# Design review: a minibinder against sorcin

The target is sorcin from Platyhelminthes, possibly a single domain of the protein.

Target sequence: MVMDTNSLRHIFSRVDADKSGSISANELQTSLSNGLGTPLNIRTVQLMVAMFDRDMNGTINFNEFLGLFKYVQDWQTCFRRYDRDNSGSIDLNEFSNALISFGYHLSPQFVNLMMRRFDRNRGSIAFDDFIYACVCLQTLTREFSRYDCRGIGHTVFSFEQFLTSAFAVII

Starting binder sequence: SMIDHYRAFIRMLEGMLAGVRRELRELERRGASEAAMIEARAQYALIRIVLEKAREELEELEEEAARNQ

Predicted structure:
Amino acid sequence: MVMDTNSLRHIFSRVDADKSGSISANELQTSLSNGLGTPLNIRTVQLMVAMFDRDMNGTINFNEFLGLFKYVQDWQTCFRRYDRDNSGSIDLNEFSNALISFGYHLSPQFVNLMMRRFDRNRGSIAFDDFIYACVCLQTLTREFSRYDCRGIGHTVFSFEQFLTSAFAVII
Amino acid sequence: SMIDHYRAFIRMLEGMLAGVRRELRELERRGASEAAMIEARAQYALIRIVLEKAREELEELEEEAARNQ
């Protein structure tokens, strides 16, 4: 379902109580929890705000909010393809299938490491953690590829060693 | 050693961050597509976070080693 711009303007205006024309990650998180039930993990919201914040001032305006809202909807559509029991989370097999569908060929050891970082002791990854894990993986993979192409003789890390080190420090 | 590991990792991340910073400025200058800008901002935000966390971890490891001497 596509919400129209007027409906989204109303949502944005409710959150932007001081009428500054922009909202923070914390304000956005509150809006999402009120409209979508379960609040998104603040870490995921912070990353998405950083992605859509064109002037890098730590907040997003209405046009940026429209882009971010569409982005969340697209991830929701993607997530539903793998959440076969409609539980709101995906298990190791579903997560592995998603990564294969995205074109990743990662060892079972690394996929298990990702699960442990994001599964909250349940053996499954919720929608908001799924976004964060996938965006982190996509971003780190792209940067490693660019770095490895430029200076093959300078890197001391294999691809999965680099990913493992990065995910070890991301909470 | 774990200290050596984090030092090498941090050096790599510092190089990556410098490269992402340059790419972001170049993309802004030439008016790149919104998709390219979103991707570049994700690169900058995430590499900066990973670098910050890696530096915190190295600092803790170095303090721990100093206490144990």

All structures and effects on binding described here are computed predictions, not measurements.

## Candidate 1: Glu39→Phe and Ala42→Lys

With Glu39→Phe and Ala42→Lys in the binder's second helix, interaction with the target is predicted to be strongly disfavoured. In the starting design, Glu39 forms a salt bridge with target Arg142, and Ala42 rests against target Met51. The mutant cannot be placed reliably on the target. Losing the charge pair or forcing a long, charged lysine against methionine could each be responsible. The starting design remains the current lead.

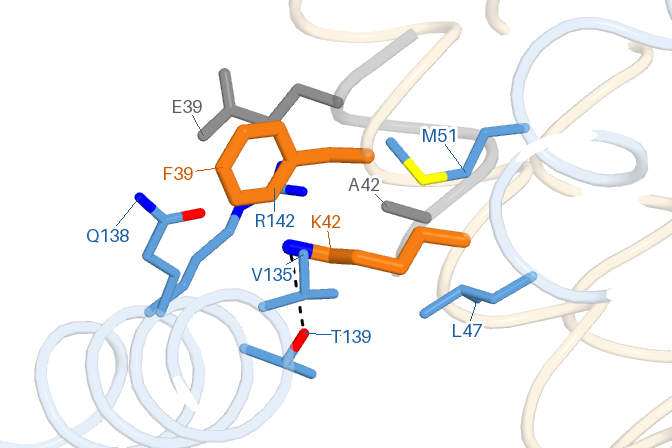
Glu39→Phe and Ala42→Lys, with old side chains in gray, new ones in orange, and target residues, including Met51 and Arg142, in blue. The close-ups each come from a single predicted structure, whose polar contacts are dashed; a bond that most other predictions lack is treated as absent in the text.

## Candidate 2: Met16→Tyr

Our calculations indicate that Met16→Tyr, in the binder's first helix, greatly disfavours complex formation. Methionine lies against target Glu143, Tyr147 and Phe162. Tyrosine hydrogen-bonds to Glu143 and meets target Thr164 but leaves both aromatic rings, while binder His5 and Ala8 lose target Phe157. The new hydrogen bond appears a poor trade for that packing.

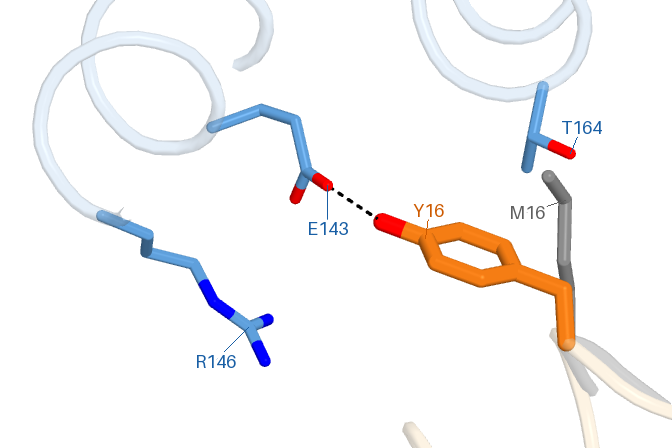
Met16→Tyr near target Glu143, Arg146 and Thr164, with the old binder laid onto the new pose.

## Candidate 3: Arg41→Pro

According to the model, Arg41→Pro likely diminishes binding severely. From the second helix, Arg41 hydrogen-bonds to the backbone of target Met51 and lies along that residue, Asp53 and Arg54. No dependable bound arrangement emerges for the mutant. Proline cannot donate that hydrogen bond and tends to disrupt helices, so both the contact and its scaffold may suffer.

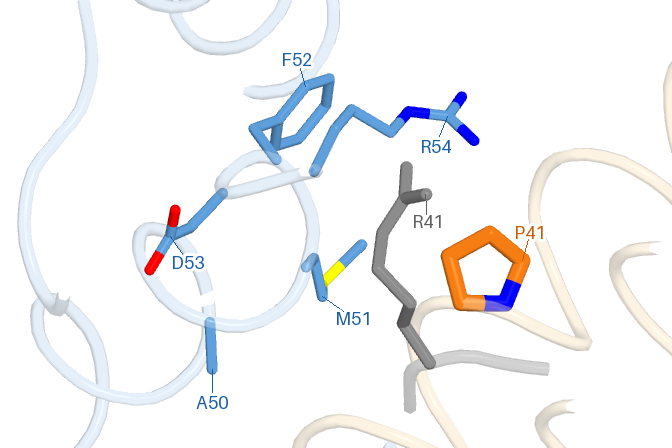
Arg41→Pro beside the target stretch from Ala50 to Arg54.

## Candidate 4: Met16→Trp

The prediction places Met16→Trp far below the current lead. Tryptophan contacts target Thr139 and Glu143 but gives up methionine's aromatic partners, Tyr147 and Phe162. Nearby, binder Ala8 and Phe9 lose target Phe157, and binder Met12 loses target Phe144. As with tyrosine, a bulky, rigid ring seems to unsettle the first helix.

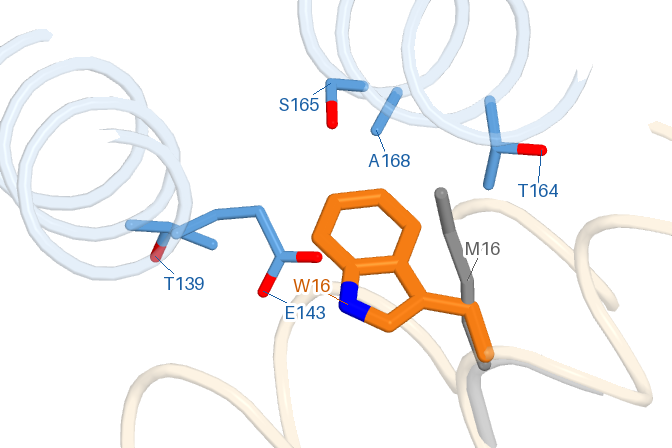
Met16→Trp near target Thr139, Glu143 and Thr164, with the old binder laid onto the new pose.

## Candidate 5: Ile47→Ser

Ile47→Ser is expected to make the design bind much worse. Ile47, in the second helix, leans on target Glu143, whereas serine finds no lasting partner. The binder shifts: its His5 and Tyr6 lose their contacts, and its Phe9, Met12 and Met16 meet target Phe167, Leu163 and Glu160, respectively. Hydrophobic bulk here may help hold the helices in position.

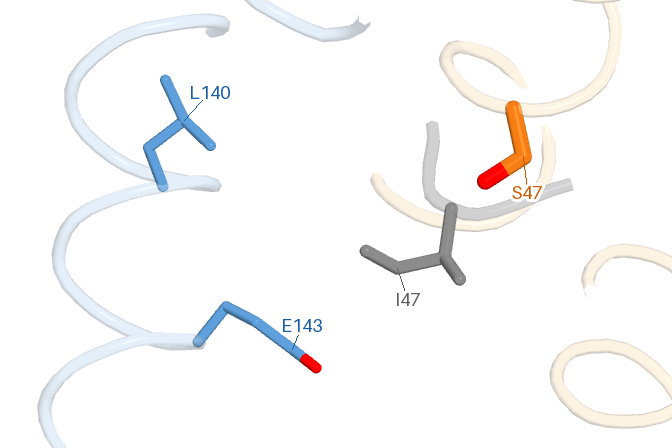
Ile47→Ser beside target Leu140 and Glu143.

## Candidate 6: Leu46→Ile and Glu57→Val

For Leu46→Ile with Glu57→Val, predicted affinity is much higher than for the current lead. Both sit in the second helix. Isoleucine keeps leucine's contacts with target Cys136, Thr139 and Leu140 and adds target Leu47 and Val135, suggesting that its branching suits this largely nonpolar patch. Glu57 has no stable partner, and Val57 only grazes target Val169. The contacts point toward position 46, but neither mutation is tested alone. Both carry forward in the new lead.

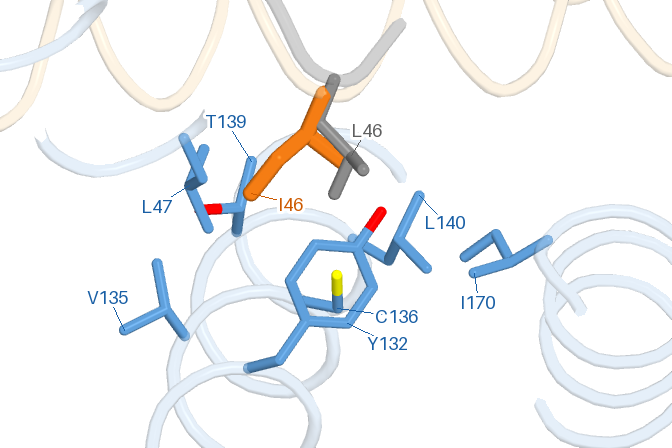
Leu46→Ile among target Leu47, Val135, Cys136, Thr139 and Leu140.

## Candidate 7: Met16→Glu

Under Met16→Glu, the modelled interaction is disfavoured. Glutamate gives up methionine's packing against target Tyr147 and Phe162 and brings a negative charge close to target Glu143. Binder Ala8, Met12 and Val20 also lose contacts. Repulsion and reduced hydrophobic cover are both plausible causes, and Met16 stays.

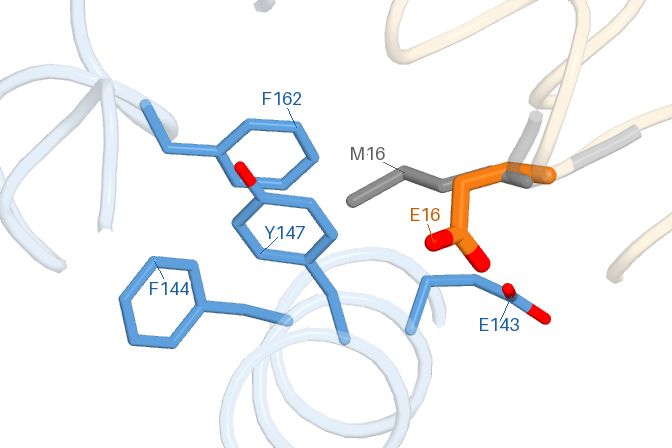
Met16→Glu near target Glu143, Phe144, Tyr147 and Phe162.

## Candidate 8: Tyr6→Phe and Phe9→Thr

Calculations indicate that Tyr6→Phe with Phe9→Thr disfavours complex formation. Early in the first helix, position 6 touches target Val169 with either ring. Phe9 spans target Phe157, Phe162, Ser165 and Ala166, of which the smaller threonine retains only Phe157. Lost aromatic packing at position 9 is the likelier cause, though the pairing leaves this unproven. Neither mutation is kept.

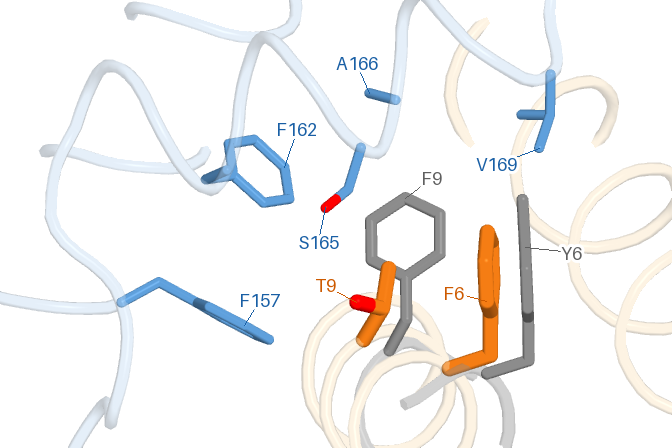
Tyr6→Phe and Phe9→Thr with target Phe157, Phe162, Ser165, Ala166 and Val169.

## Candidate 9: Ile47→Arg

From what the model says, Ile47→Arg likely weakens binding by a wide margin. Arginine replaces isoleucine's packing against target Glu143 with a salt bridge, but the binder moves, and its His5 and Tyr6 come away from target Phe157, Ser165 and Val169. Together with the serine result, this suggests that nonpolar character here matters more than a complementary charge.

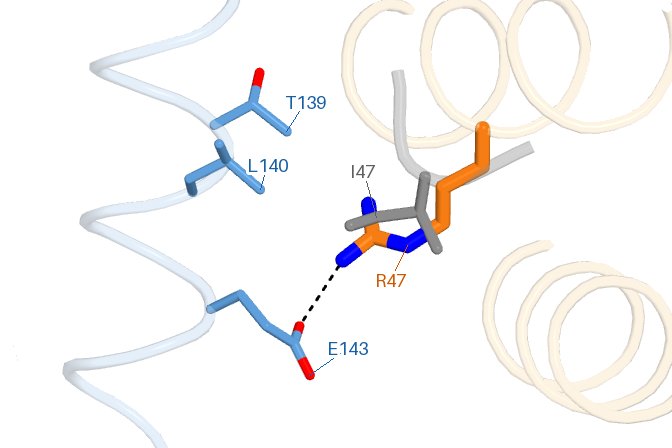
Ile47→Arg beside target Thr139, Leu140 and Glu143.

## Candidate 10: Gln43→Ala

The computed ranking puts Gln43→Ala above the current lead. Gln43, in the second helix, contacts target Thr139, Arg142 and Glu143, while alanine reaches only Glu143. Elsewhere, binder Met12 gains target Thr155 and binder Met16 gains target Phe144, although other contacts disappear, including a salt bridge from binder Glu23 to Arg142. A smaller side chain may let the first helix settle against the target's aromatic residues. Ala43 joins Ile46 and Val57 in the lead.

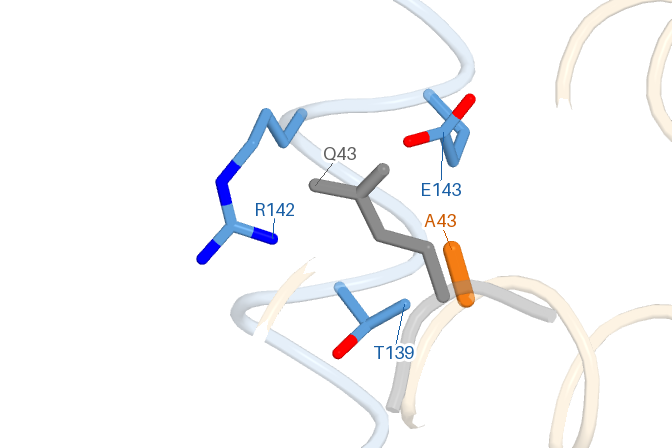
Gln43→Ala facing target Thr139, Arg142 and Glu143.

## Candidate 11: Glu28→Arg and Ile46→Val

With Glu28→Arg and Ile46→Val, the design is expected to bind about as well as the current lead. Glu28, in the first helix, has no regular partner, and arginine merely brushes target Arg54 and Met56. Valine loses target Val135 but keeps isoleucine's other partners, Leu47, Cys136, Thr139 and Leu140. A shorter β-branched side chain thus appears adequate, at least in this pairing. Neither mutation is adopted.

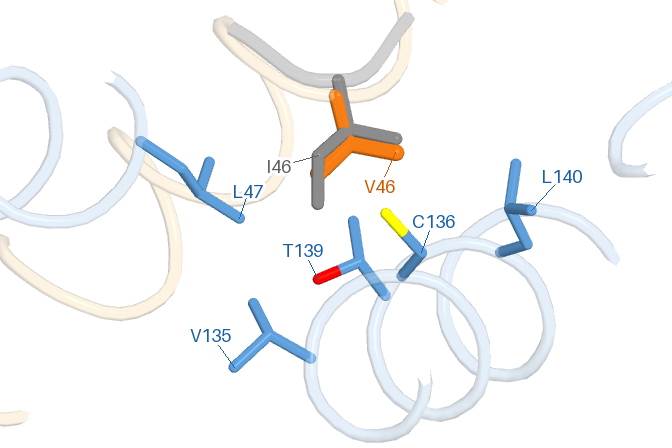
Ile46→Val among target Leu47, Val135, Cys136, Thr139 and Leu140.

## Candidate 12: Glu34→Pro

Under Glu34→Pro, interaction with the target is predicted to be essentially unaffected. The salt bridge from Glu34 to target Arg54 disappears with nothing in its place, so it seems dispensable. Position 34 is near the start of the second helix, where proline is generally easier to accommodate than at an internal site such as 41. The lead keeps Glu34.

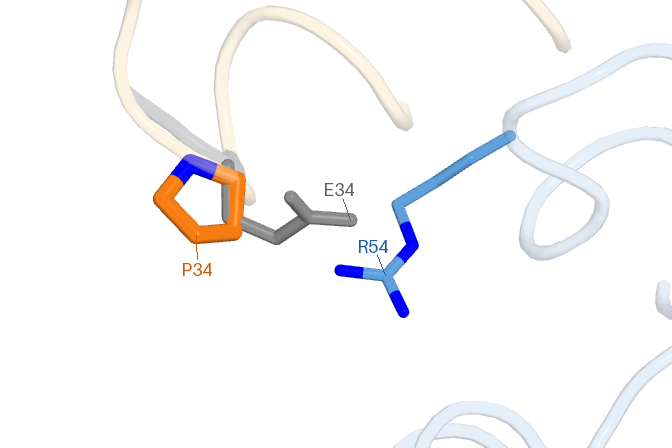
Glu34→Pro near target Arg54.

## Candidate 13: Ala42→Phe

Our calculations show Ala42→Phe strongly disfavouring complex formation. The ring keeps alanine's contact with target Met51 and extends to target Tyr71 and Val135. However, neighbouring binder Arg41 loses its hydrogen bond to the Met51 backbone and its contact with target Asp53. The added bulk probably wedges the surfaces apart, which would also fit the lysine-containing first candidate.

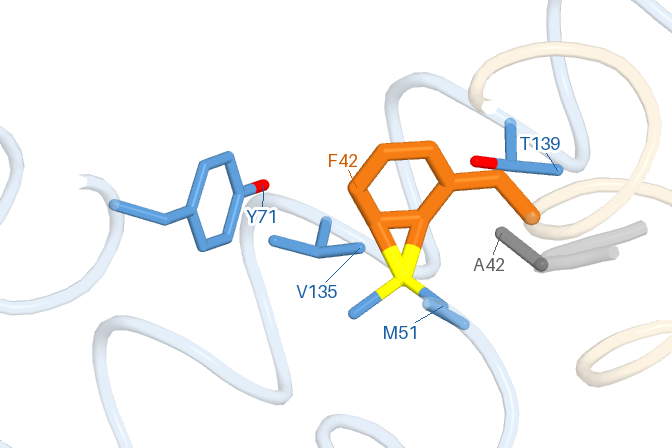
Ala42→Phe with target Met51, Tyr71, Val135 and Thr139.

## Candidate 14: Lys53→Gly

The model suggests that Lys53→Gly has little effect on binding. Lysine, further along the second helix, lies against target Val169, which glycine hardly reaches. An unfavourable approach of binder Arg22 to target Arg150 also disappears. Either the lysine contact contributes little or these changes offset each other. Lys53 stays.

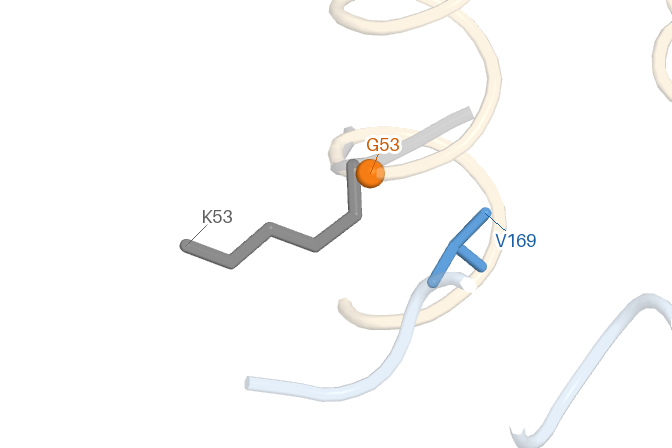
Lys53→Gly next to target Val169.

## Candidate 15: Met12→Phe

The prediction places Met12→Phe roughly level with the current lead. From the first helix, phenylalanine meets the same target aromatics as methionine: Phe144, Tyr147, Phe157 and Phe162. It loses target Thr155, and binder Ala8 parts from Phe157. This cluster appears to accept either large hydrophobic side chain, and Met12 is retained.

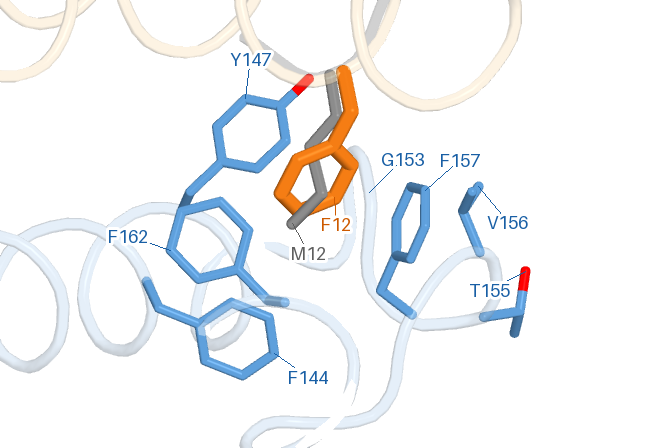
Met12→Phe among target Phe144, Tyr147, Thr155, Phe157 and Phe162.

## Candidate 16: Met16→Ile and Ile46→Trp

Together, Met16→Ile and Ile46→Trp are expected to make the design bind far worse. Ile16 keeps target Tyr147 and Phe162 but exchanges Phe144 for Glu143. Trp46 loses target Val135 and adds target Tyr132 and Ile170, while binder Arg41 leaves target Asp53. These contacts do not clearly explain so large a drop. Crowding by tryptophan or isoleucine's shorter reach could contribute, and the two cannot be separated.

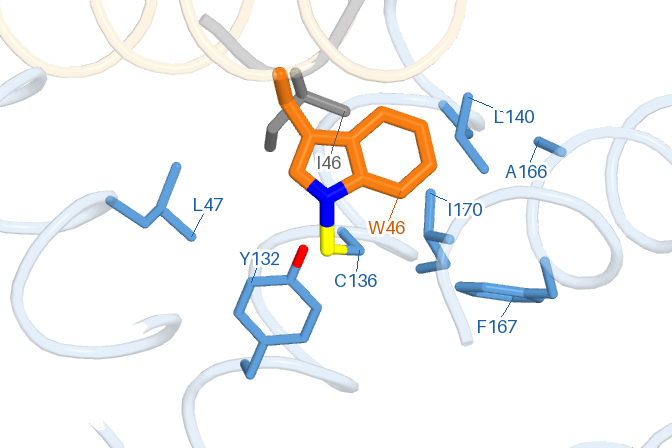
Ile46→Trp among target Leu47, Tyr132, Cys136, Leu140 and Ile170.

## Candidate 17: His5→Phe and Ala43→Ser

For His5→Phe with Ala43→Ser, computed affinity is similar to that of the current lead. Phe5 keeps histidine's contact with target Phe157 and replaces the hydrogen bond to target Ser165 with packing. Ser43 stays against target Glu143 and hydrogen-bonds to both it and target Arg142. This fits a preference for small residues at 43, although the mutations could mask each other. Neither carries forward.

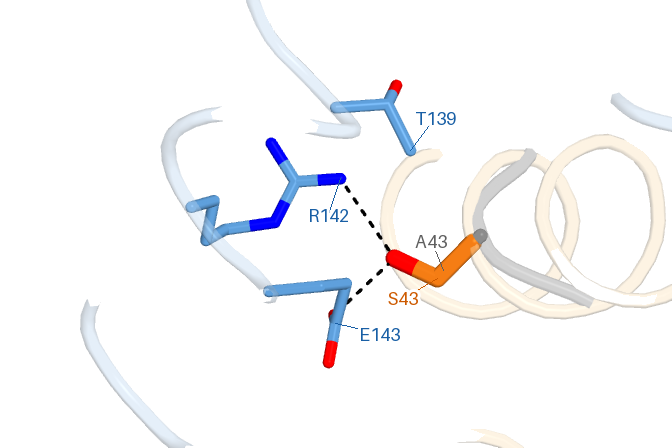
Ala43→Ser facing target Thr139, Arg142 and Glu143.

## Candidate 18: Val50→Leu

With Val50→Leu, the modelled interaction is largely unchanged. In the second helix, leucine preserves valine's contacts with target Ala166 and Ile170 and also reaches target Leu140. This nonpolar site seems to have room for an extra carbon without rewarding it, and Val50 stays.

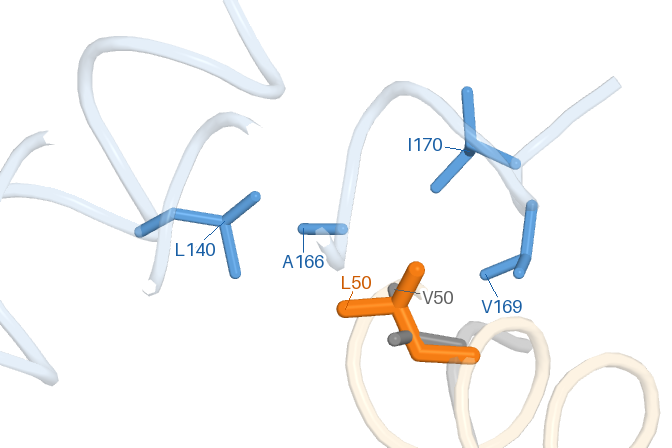
Val50→Leu near target Leu140, Ala166, Val169 and Ile170.

## Candidate 19: Leu13→Ala and Ile47→Tyr

Calculations indicate that Leu13→Ala with Ile47→Tyr disfavours complex formation. In the current lead, Leu13 of the first helix only skims target Phe162, as Ile47 does target Leu140. Alanine makes no lasting contact, while tyrosine engages target Leu140, Glu143 and Phe162, and binder Val50 loses target Ala166. The ring may displace its neighbours, or trimming Leu13 may loosen the binder's own core. Neither mutation is kept.

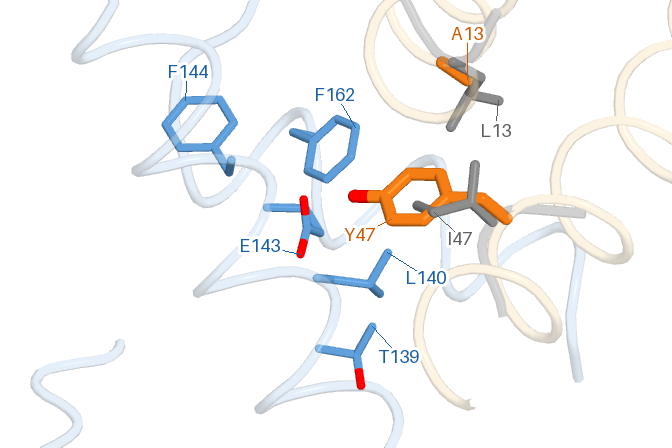
Leu13→Ala and Ile47→Tyr near target Leu140, Glu143 and Phe162.

## The overall lead and what the predictions favour

The best design is candidate 10, which carries Gln43→Ala, Leu46→Ile and Glu57→Val. It is predicted to bind far better than the starting design, and its interface is modelled with confidence.

Final binder sequence: SMIDHYRAFIRMLEGMLAGVRRELRELERRGASEAAMIEARAAYAIIRIVLEKAREVLEELEEEAARNQ

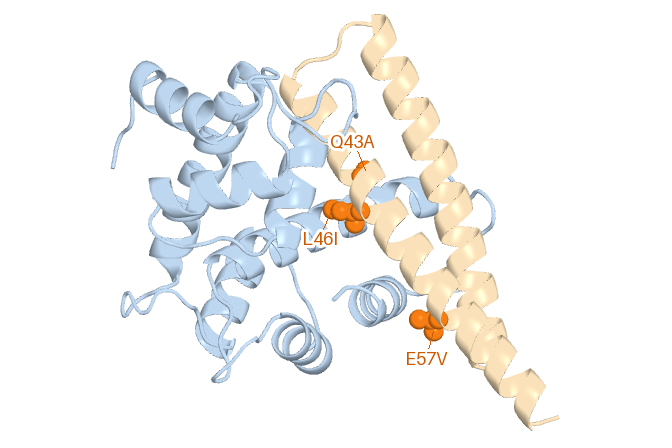
The whole final complex, with the target in pale blue, the binder in pale orange and side chains that differ from the start as orange spheres.

On the binder's first helix, the predictions favour large hydrophobic side chains at 9, 12 and 16, covering target Phe144, Tyr147, Phe157 and Phe162. Phenylalanine suits position 9, and either methionine or phenylalanine suits 12. Position 16 prefers flexible methionine to tyrosine, tryptophan or glutamate.

On the second helix, they favour Arg41 for its reach to the backbone of target Met51, alanine at 42, and a small residue at 43. The top-ranked designs have isoleucine or valine at 46, facing target Leu47, Cys136, Thr139 and Leu140, always alongside binder Val57, whose share is unresolved. Position 47 fares best with isoleucine, and 50 accepts valine or leucine. Binder Glu39 is prudent to keep opposite target Arg142, though it is never changed alone, while positions 34 and 53 appear more forgiving.

The predictions argue against proline at binder position 41, bulk at 42, rings or negative charge at 16, and polar or charged residues at 47. An added salt bridge or hydrogen bond appears to count for little when it comes at the cost of the first helix's hydrophobic packing.